# Varying a nanobody against small ubiquitin-related modifier

The target is small ubiquitin-related modifier from Onchocercidae: MADQSQASCKTTGNNNTATGPAPASSSEYIKLRVVGQDSNEVHFRVKFGTSMGKLKKSYADRMGVDVGSLRFLFDGRRINDEDTPKTLEIEEDDIIEVSEFHVDSKAQLFL

The starting binder is a nanobody, numbered sequentially like the target: QVQLVESGGGLVQPGGSLRLSCAASGSSLSSHTAGWYRQAPGEQRESVASMSAGGDTEYADSVKGRFTISRDNAKNTVALQMNSLKPEDTAVYYCHAFQVKKKSYDFYWGQGTQVTVSS

The two are predicted to dock like this:
Amino acid sequence: MADQSQASCKTTGNNNTATGPAPASSSEYIKLRVVGQDSNEVHFRVKFGTSMGKLKKSYADRMGVDVGSLRFLFDGRRINDEDTPKTLEIEEDDIIEVSEFHVDSKAQLFL
Amino acid sequence: QVQLVESGGGLVQPGGSLRLSCAASGSSLSSHTAGWYRQAPGEQRESVASMSAGGDTEYADSVKGRFTISRDNAKNTVALQMNSLKPEDTAVYYCHAFQVKKKSYDFYWGQGTQVTVSS
Repeated sequence: MADQSQASCKTTGNNNTATGPAPASSSEYIKLRVVGQDSNEVHFRVKFGTSMGKLKKSYADRMGVDVGSLRFLFDGRRINDEDTPKTLEIEEDDIIEVSEFHVDSKAQLFL
Repeated sequence: QVQLVESGGGLVQPGGSLRLSCAASGSSLSSHTAGWYRQAPGEQRESVASMSAGGDTEYADSVKGRFTISRDNAKNTVALQMNSLKPEDTAVYYCHAFQVKKKSYDFYWGQGTQVTVSS
């Protein structure tokens, strides 16, 4: 999965997303588990230098939602696009929380 | 076993306020992402407000500026202050807690409390 820069993605359910297997013993790649509010898991295989913005976008595209409607958390902290697994100190099988918050420009309730 | 119990729902006129509270037992909420969801009849359950263990907050656009989530670790509670209520806010409100411990996670739902905004 070298050049695609796409994380390997595996959903806990019966999702048929095509992914290349990461080597189980590879120190170049780690597996991340993105867990939604209903316990659905999507798995990514990424390098330590991979932009988390790419992971967020890949997740949003897979779920068919706008990335701006999603909040990603690691260790209680919001994940920024410029973060990487290295800067977040993420390890193999670590969990990223994700939640969806409806974005509706028509509902300018705070105006 | 963690239990979440909501309170503070009721009937209120448009423009009014309510404060919902969610009390946890069996575990401290200080290590959880805690939040509020709502479901109106015939609708999907939707996120309303959330606060991470680290204090990061997020709100649905429809409630920003009107609702405020807060946490009281000493009382082991999460609250939702709801101001300027509208009929569209009518729903059952559910407390939710989610905890990640490195390689595992748990999540919990409360039973819900009804909020009705009507003349």

Every structure and every effect on binding described here comes from computation, not from an experiment.

## Variant 1

True or false: E58R, Q99R and V100I would boost the binder's affinity for the target.

False; predicted affinity goes down, and the starting design remains the current lead. In CDR2, E58 forms a salt bridge with target R78 and rests against R71 and F101. Arginine cannot keep that pairing, and in a shifted pose it lies against target Q37 and E100 instead. In CDR3, I100 adds target E97 to valine's contact with I95, while position 99 has no lasting contact either way. Framework residues Y37 and S47 also lose their hydrogen bonds to the target, which may contribute to the decline.

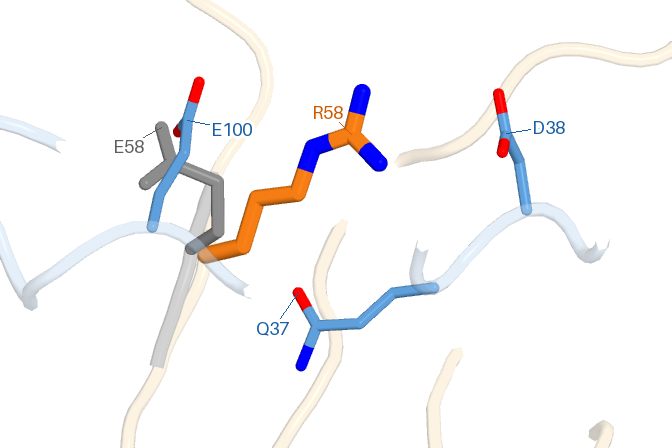
E58R near target Q37, D38 and E100, with the old binder laid onto the new pose, the old side chain gray, the new one orange and target residues blue. In every panel, a dashed line is a polar contact in that particular model; the text counts only contacts that most of the models share.

## Variant 2

Would you be able to tell me whether S52I, K102V and Y105N damage the interface?

Yes, predicted binding suffers badly, so the current lead stays. In that design, S52 of CDR2 hydrogen-bonds to the backbone of target G76, which isoleucine's side chain cannot do. In CDR3, Y105 lies against target V35, S39 and I95 and hydrogen-bonds to E41, while K102 only grazes D94 and I95. The variant has no reliable modelled pose, so its contacts cannot show which substitution matters.

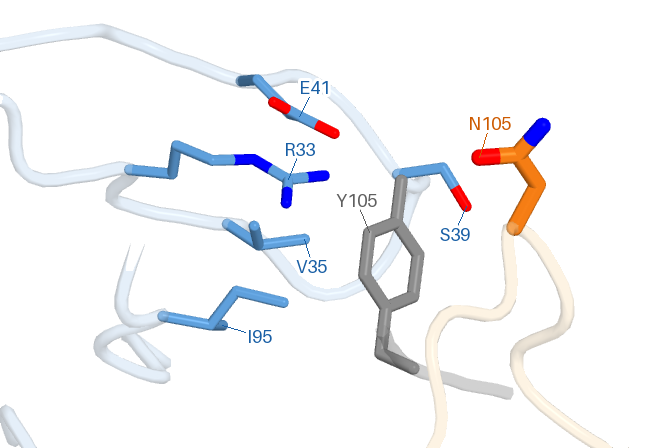
Y105N laid onto the earlier design's pose, with target R33, V35, S39, E41 and I95.

## Variant 3

Suppose E58R, F98G and K101T were present. Would the nanobody become a poorer binder?

No, a better one by prediction, and this variant becomes the current lead. Locally, the changes look unpromising. R58 gives up the salt bridge to target R78 and sits near the like charges of R71 and R78. In CDR3, G98 loses phenylalanine's contacts with target V35 and E97, and T101 merely brushes I95, where lysine had no lasting contact.

The pose shifts, however, and the binder's K102 now rests on target F74 and D75, forming a salt bridge with D75. Perhaps removing the ring and adding a flexible glycine lets CDR3 settle there. E58R also appears in variant 1, so its own contribution is unclear.

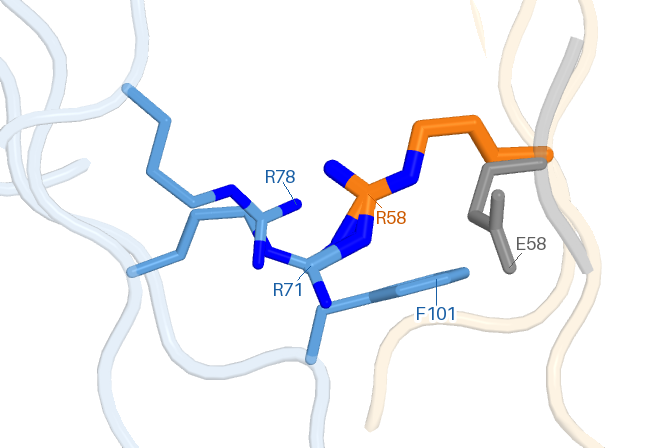
E58R with target R71, R78 and F101, the old binder laid onto the new pose.

## Variant 4

I wonder if you could help me understand how S52D, Y59M and V100I affect recognition of the target.

Predicted recognition improves, and all three substitutions enter the current lead. The binder adopts a different pose. S52 had no lasting contact, whereas D52 forms a salt bridge with target R71, a natural partner for an acid. I100, one carbon larger than valine, keeps target E97 and also reaches the hydrophobic V35. Position 59 in CDR2 stays out of steady contact. Both new interactions plausibly help, although V100I was not enough to rescue variant 1.

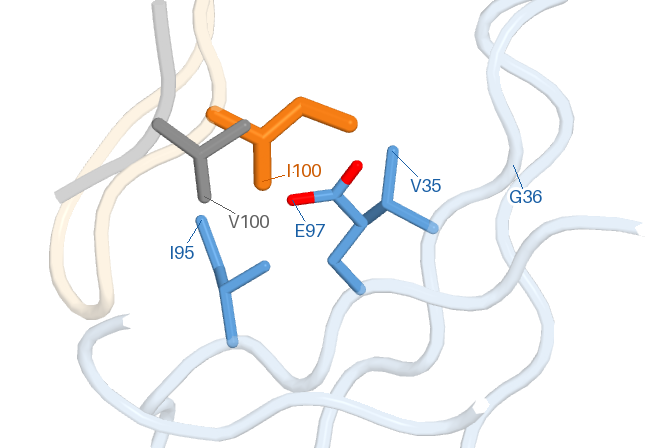
V100I with target V35, G36, I95 and E97.

## Variant 5

Is binding gained or reduced with K102F, K103N and S104L?

Greatly reduced, according to the prediction, and no dependable pose emerges. In the current lead, which is retained, these CDR3 lysines meet an acidic patch of the target: K102 pairs with D75, and K103 with E91 and D94. Neutral replacements cannot make those salt bridges, a likely reason for the drop. S104 only skims target I95.

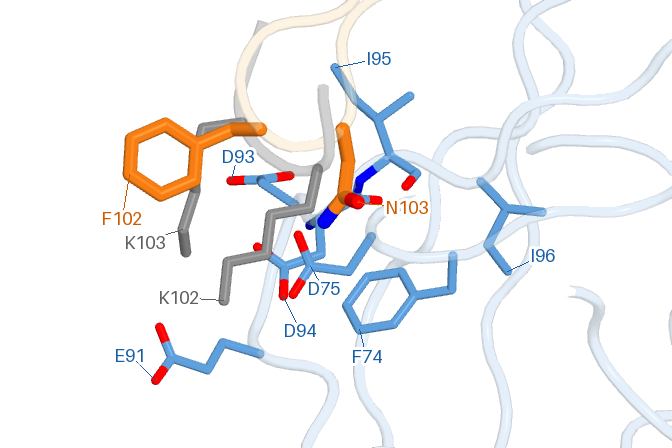
K102F and K103N laid onto the earlier design's pose, with target F74, D75, E91, D93, D94, I95 and I96.

## Variant 6

True or false: T33K, R58F and K102I would raise affinity for the target.

False; predicted affinity falls steeply, and the variant is set aside. In a shifted pose, I102 preserves lysine's packing against target F74 and D75 and its backbone hydrogen bond to I95, but loses the salt bridge to D75. In CDR1, K33 still touches target Q37 but brings a positive charge close to R71. F58 keeps target E100 and loses F101. Packing alone may not be enough at position 102, though the other changes could share the cost.

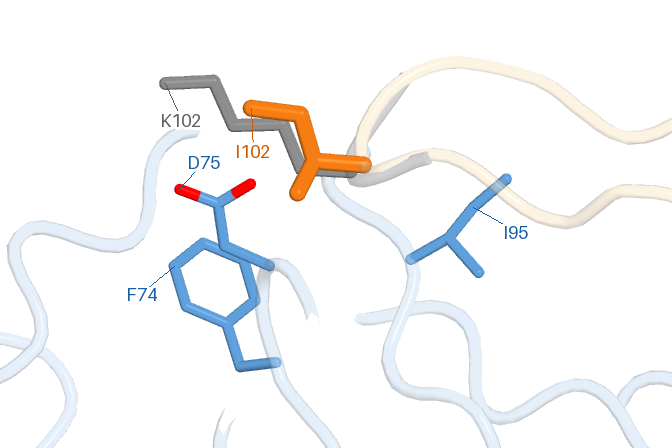
K102I with target F74, D75 and I95.

## Variant 7

Could you tell me whether K103R, S104I and F107S damage the interface?

Yes, binding is expected to suffer severely, and the current lead stands. No trustworthy pose is found. F107 in CDR3 had covered target V35, Q37 and S39, a surface that serine is probably too small to span. Arginine preserves the charge that K103 offers target E91 and D94, though in a different shape, and isoleucine adds bulk where S104 hardly meets I95. Their effects cannot be separated.

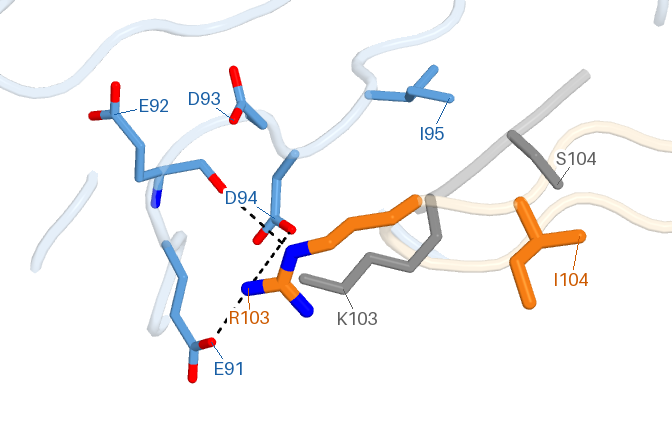
K103R and S104I with target E91, E92, D93, D94 and I95.

## Variant 8

Suppose T33A, D56E and F107L were present. Would this be a poorer binder?

Yes, a much poorer one in the model, so none is kept. The pose shifts and each position gives something up. A33 scarcely reaches target Q37, which threonine had rested against. In CDR2, E56 loses aspartate's salt bridge to target R71 despite having the same charge. L107 retains target Q37 and S39 but loses V35. Even conservative substitutions seem able to loosen this fit.

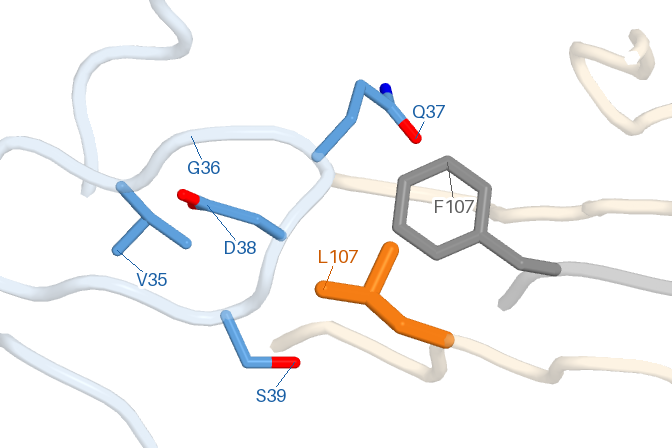
F107L with target V35, G36, Q37, D38 and S39.

## Variant 9

Can you help me understand the effect of D52N, K103E and F107Y on recognition of the target?

Predicted recognition suffers greatly, with no credible pose, and the current lead is unchanged. N52 lacks the charge that paired D52 with target R71. E103 would set an acid against target E91 and D94, where repulsion is a reasonable suspicion. Y107 adds a hydroxyl to the ring lying on target V35, Q37 and S39, but whether that is tolerated cannot be judged here.

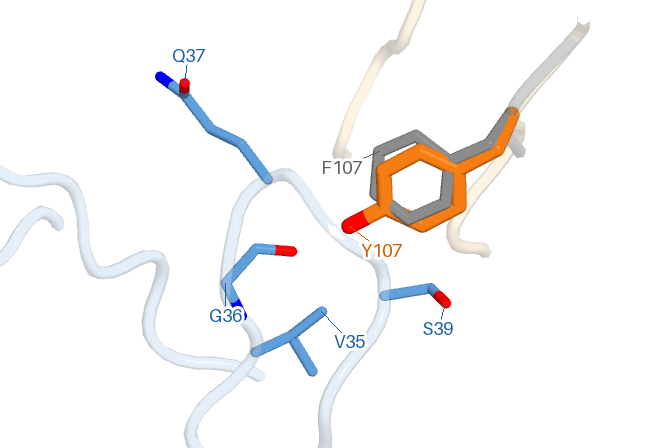
F107Y laid onto the earlier design's pose, with target V35, G36, Q37 and S39.

## Variant 10

Is binding gained or reduced with I100Y, T101L and S104L?

Sharply reduced in the prediction, so the current lead holds. Y100 keeps isoleucine's contacts with target V35 and E97, adds I95, and hydrogen-bonds to the backbone of V35 and G36. The two leucines, like the residues they replace, only graze target I95.

As the pose shifts, though, the binder's K102 leaves target F74 and D75 for E91 and D94, and its D56 loses the salt bridge to R71. Extra bulk in CDR3 may win local contacts at the expense of better ones elsewhere.

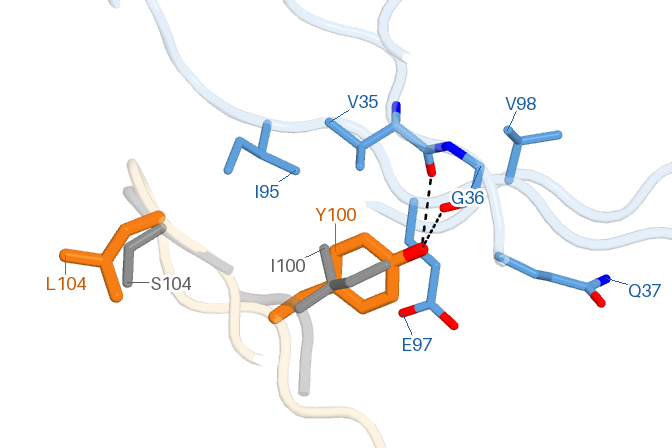
I100Y and S104L with target V35, G36, Q37, I95, E97 and V98.

## Variant 11

True or false: T33V, R58P and K103L would increase affinity for the target.

False; computed affinity drops a long way, and the variant, which has no convincing pose, is discarded. Leucine cannot replace K103's salt bridges to target E91 and D94. Proline could distort CDR2 where R58 lies against target E100 and F101, and valine removes T33's hydroxyl beside target Q37. Every variant that changes K103 has lacked a reliable pose, which suggests that it anchors the loop, though it is never changed alone.

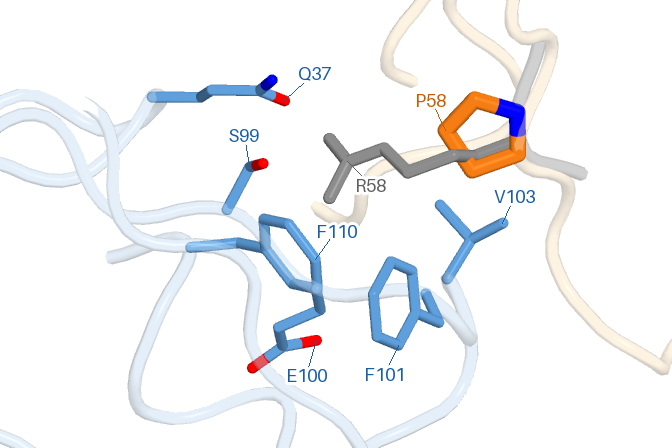
R58P laid onto the earlier design's pose, with target Q37, S99, E100, F101, V103 and F110.

## Variant 12

Would you be able to say whether K102R, Y105A and D106S damage the interface?

No, they likely benefit predicted binding, and this variant becomes the current lead. R102 keeps lysine's contacts with target F74, D75 and I95, then adds a salt bridge to D94 and a hydrogen bond to the backbone of E89. Arginine's broad charged tip can engage several oxygens at once, which suits this acidic patch.

A105 gives up tyrosine's packing on target V35 and E41 and its hydrogen bond to E41, so that ring appears dispensable here. Position 106 has no lasting contact before or after. With the shift in pose, the binder's T33 gains a hydrogen bond to target Q37, and its I100 also reaches Q37. R102 is the most apparent source of the gain, but it is not tested alone.

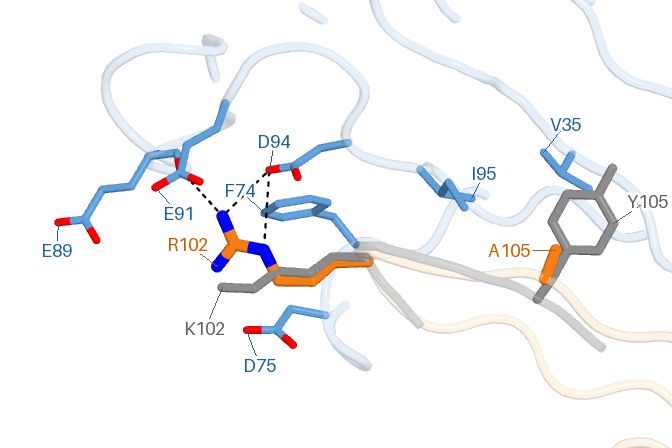
K102R and Y105A with target V35, F74, D75, E89, E91, D94 and I95.

## Variant 13

Suppose T33K, D52Y and R102H were present. Would the nanobody bind more poorly?

Yes, far more poorly by prediction, and the current lead is kept. H102 still lies on target F74 and D75 and hydrogen-bonds to D75. Being shorter and mostly uncharged, however, it loses both of arginine's salt bridges and the bond to target E89. K33 loses threonine's hydrogen bond to target Q37 and its contact with F101. D52, which now rests on target F101, becomes a tyrosine that bonds to Q37 instead. The binder's D56 and H96 also lose their links to target R71 and Q37, respectively, so the cost is probably spread widely.

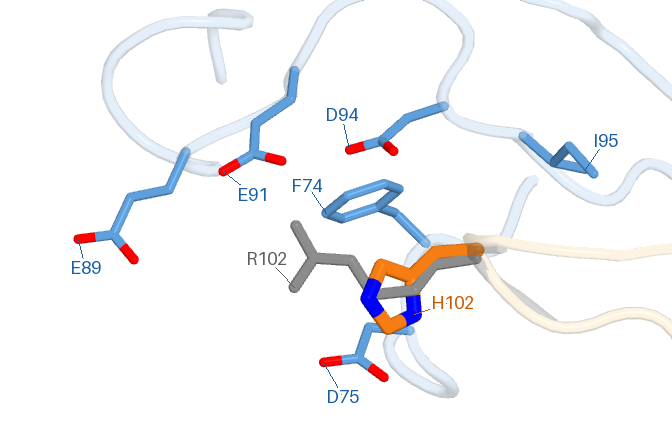
R102H with target F74, D75, E89, E91, D94 and I95.

## Variant 14

I wonder what D52T, G98I and S104G do to recognition of the target.

Modelled recognition suffers heavily, so these are not carried forward. T52 loses aspartate's contact with target F101, and G104 skims I95 much as serine did. I98 presses against target Q37, which glycine only brushed, but the pose shifts and the binder's T33 and H96 lose their hydrogen bonds to that residue. A branched side chain at position 98 may crowd out these polar partners.

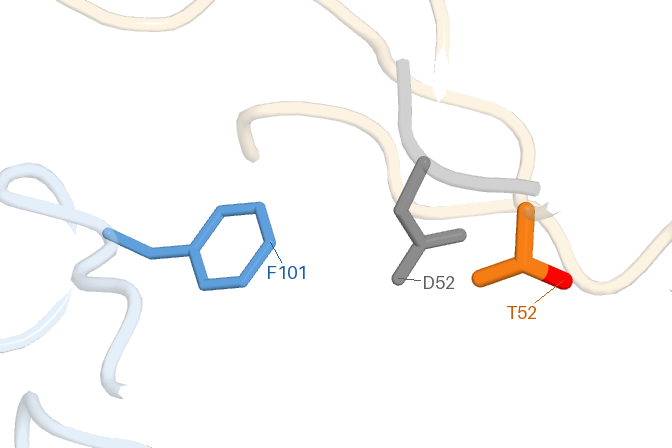
D52T with target F101.

## Variant 15

Is binding gained or reduced with M51N, T57F and I100R?

Much reduced, the prediction says, leaving the current lead in place. R100 keeps isoleucine's packing and adds a salt bridge to target E97, plus hydrogen bonds to S99 and the backbone of V35 and V98. In CDR2, M51 and T57 only graze target F101, and their replacements gain little or nothing. The pose shifts, parting the binder's T33 from target Q37 and its D52 from F101. As with tyrosine, a large residue at position 100 may displace its neighbours.

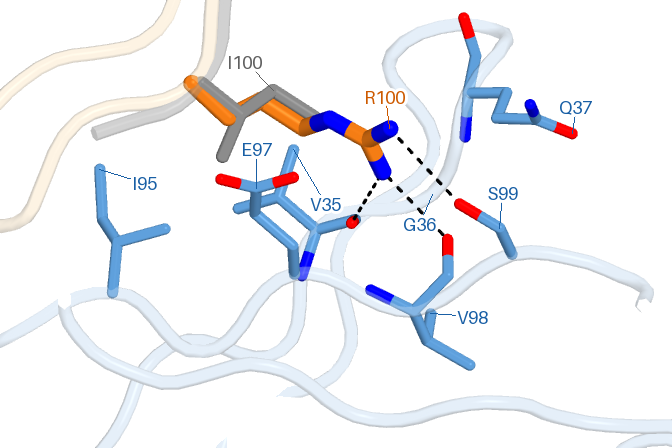
I100R with target V35, G36, Q37, I95, E97, V98 and S99.

## Variant 16

True or false: H96L, T101L and F107H would boost affinity for the target.

False; predicted affinity falls markedly, and the current lead stays. In CDR3, L96 cannot make histidine's hydrogen bond to the backbone of target Q37 and hardly touches that residue. The smaller, more polar H107 keeps target S39 but loses V35 and Q37, while position 101 still just brushes I95. In the shifted pose, the binder's D52 and R58 also leave target F101. A weaker hold around target Q37 plausibly contributes.

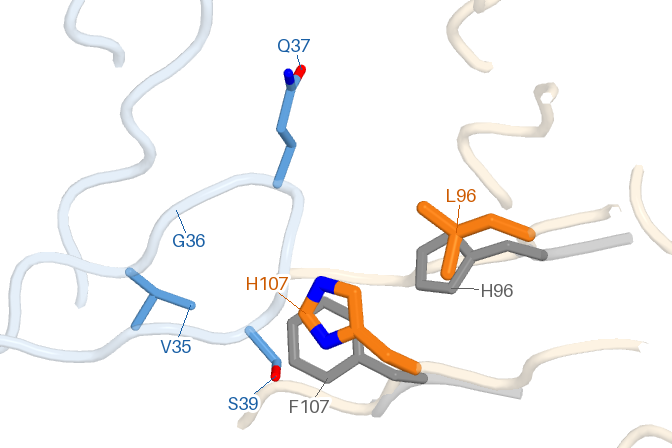
F107H and H96L with target V35, G36, Q37 and S39.

## What does this target want from a binder?

The best design is variant 12, predicted to bind far better than the start, with a confidently modelled interface. It carries S52D, E58R, Y59M, F98G, V100I, K101T, K102R, Y105A and D106S.

Its sequence is: QVQLVESGGGLVQPGGSLRLSCAASGSSLSSHTAGWYRQAPGEQRESVASMDAGGDTRMADSVKGRFTISRDNAKNTVALQMNSLKPEDTAVYYCHAGQITRKSASFYWGQGTQVTVSS

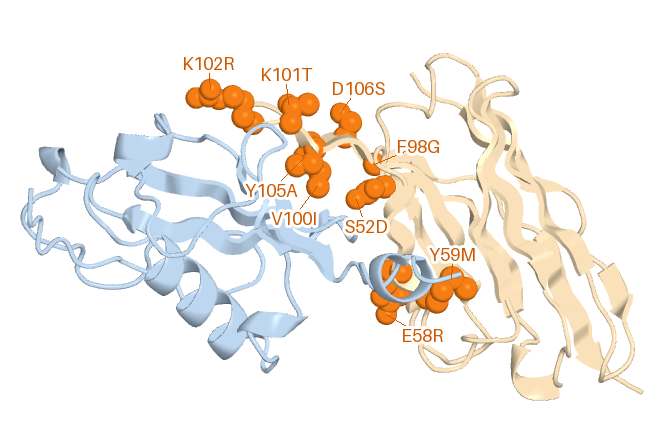
The whole final complex, with the target pale blue, the binder pale orange and side chains that differ from the start as orange spheres.

Because substitutions always come in groups, preferences at single positions are inferences. The predictions favor long, positively charged side chains facing the target's acidic loops. The binder's R102 pairs with D75 and D94 while lying against F74, and its K103 pairs with E91 and D94.

Around target V35, Q37 and S39, they favor a medium-sized hydrophobic residue at binder position 100 and phenylalanine at 107. The binder's T33 and H96 supply hydrogen bonds to target Q37, and small residues are accommodated at binder positions 98 and 105. In CDR2, they favor the short acid D56 against target R71, with D52, D56 and R58 gathered around target F101.

The predictions argue against removing the positive charge at binder position 102 or 103, replacing F107, or adding bulk at 98 or 100. New contacts at one position appear to be a poor trade when they pull the rest of the binder away from its partners.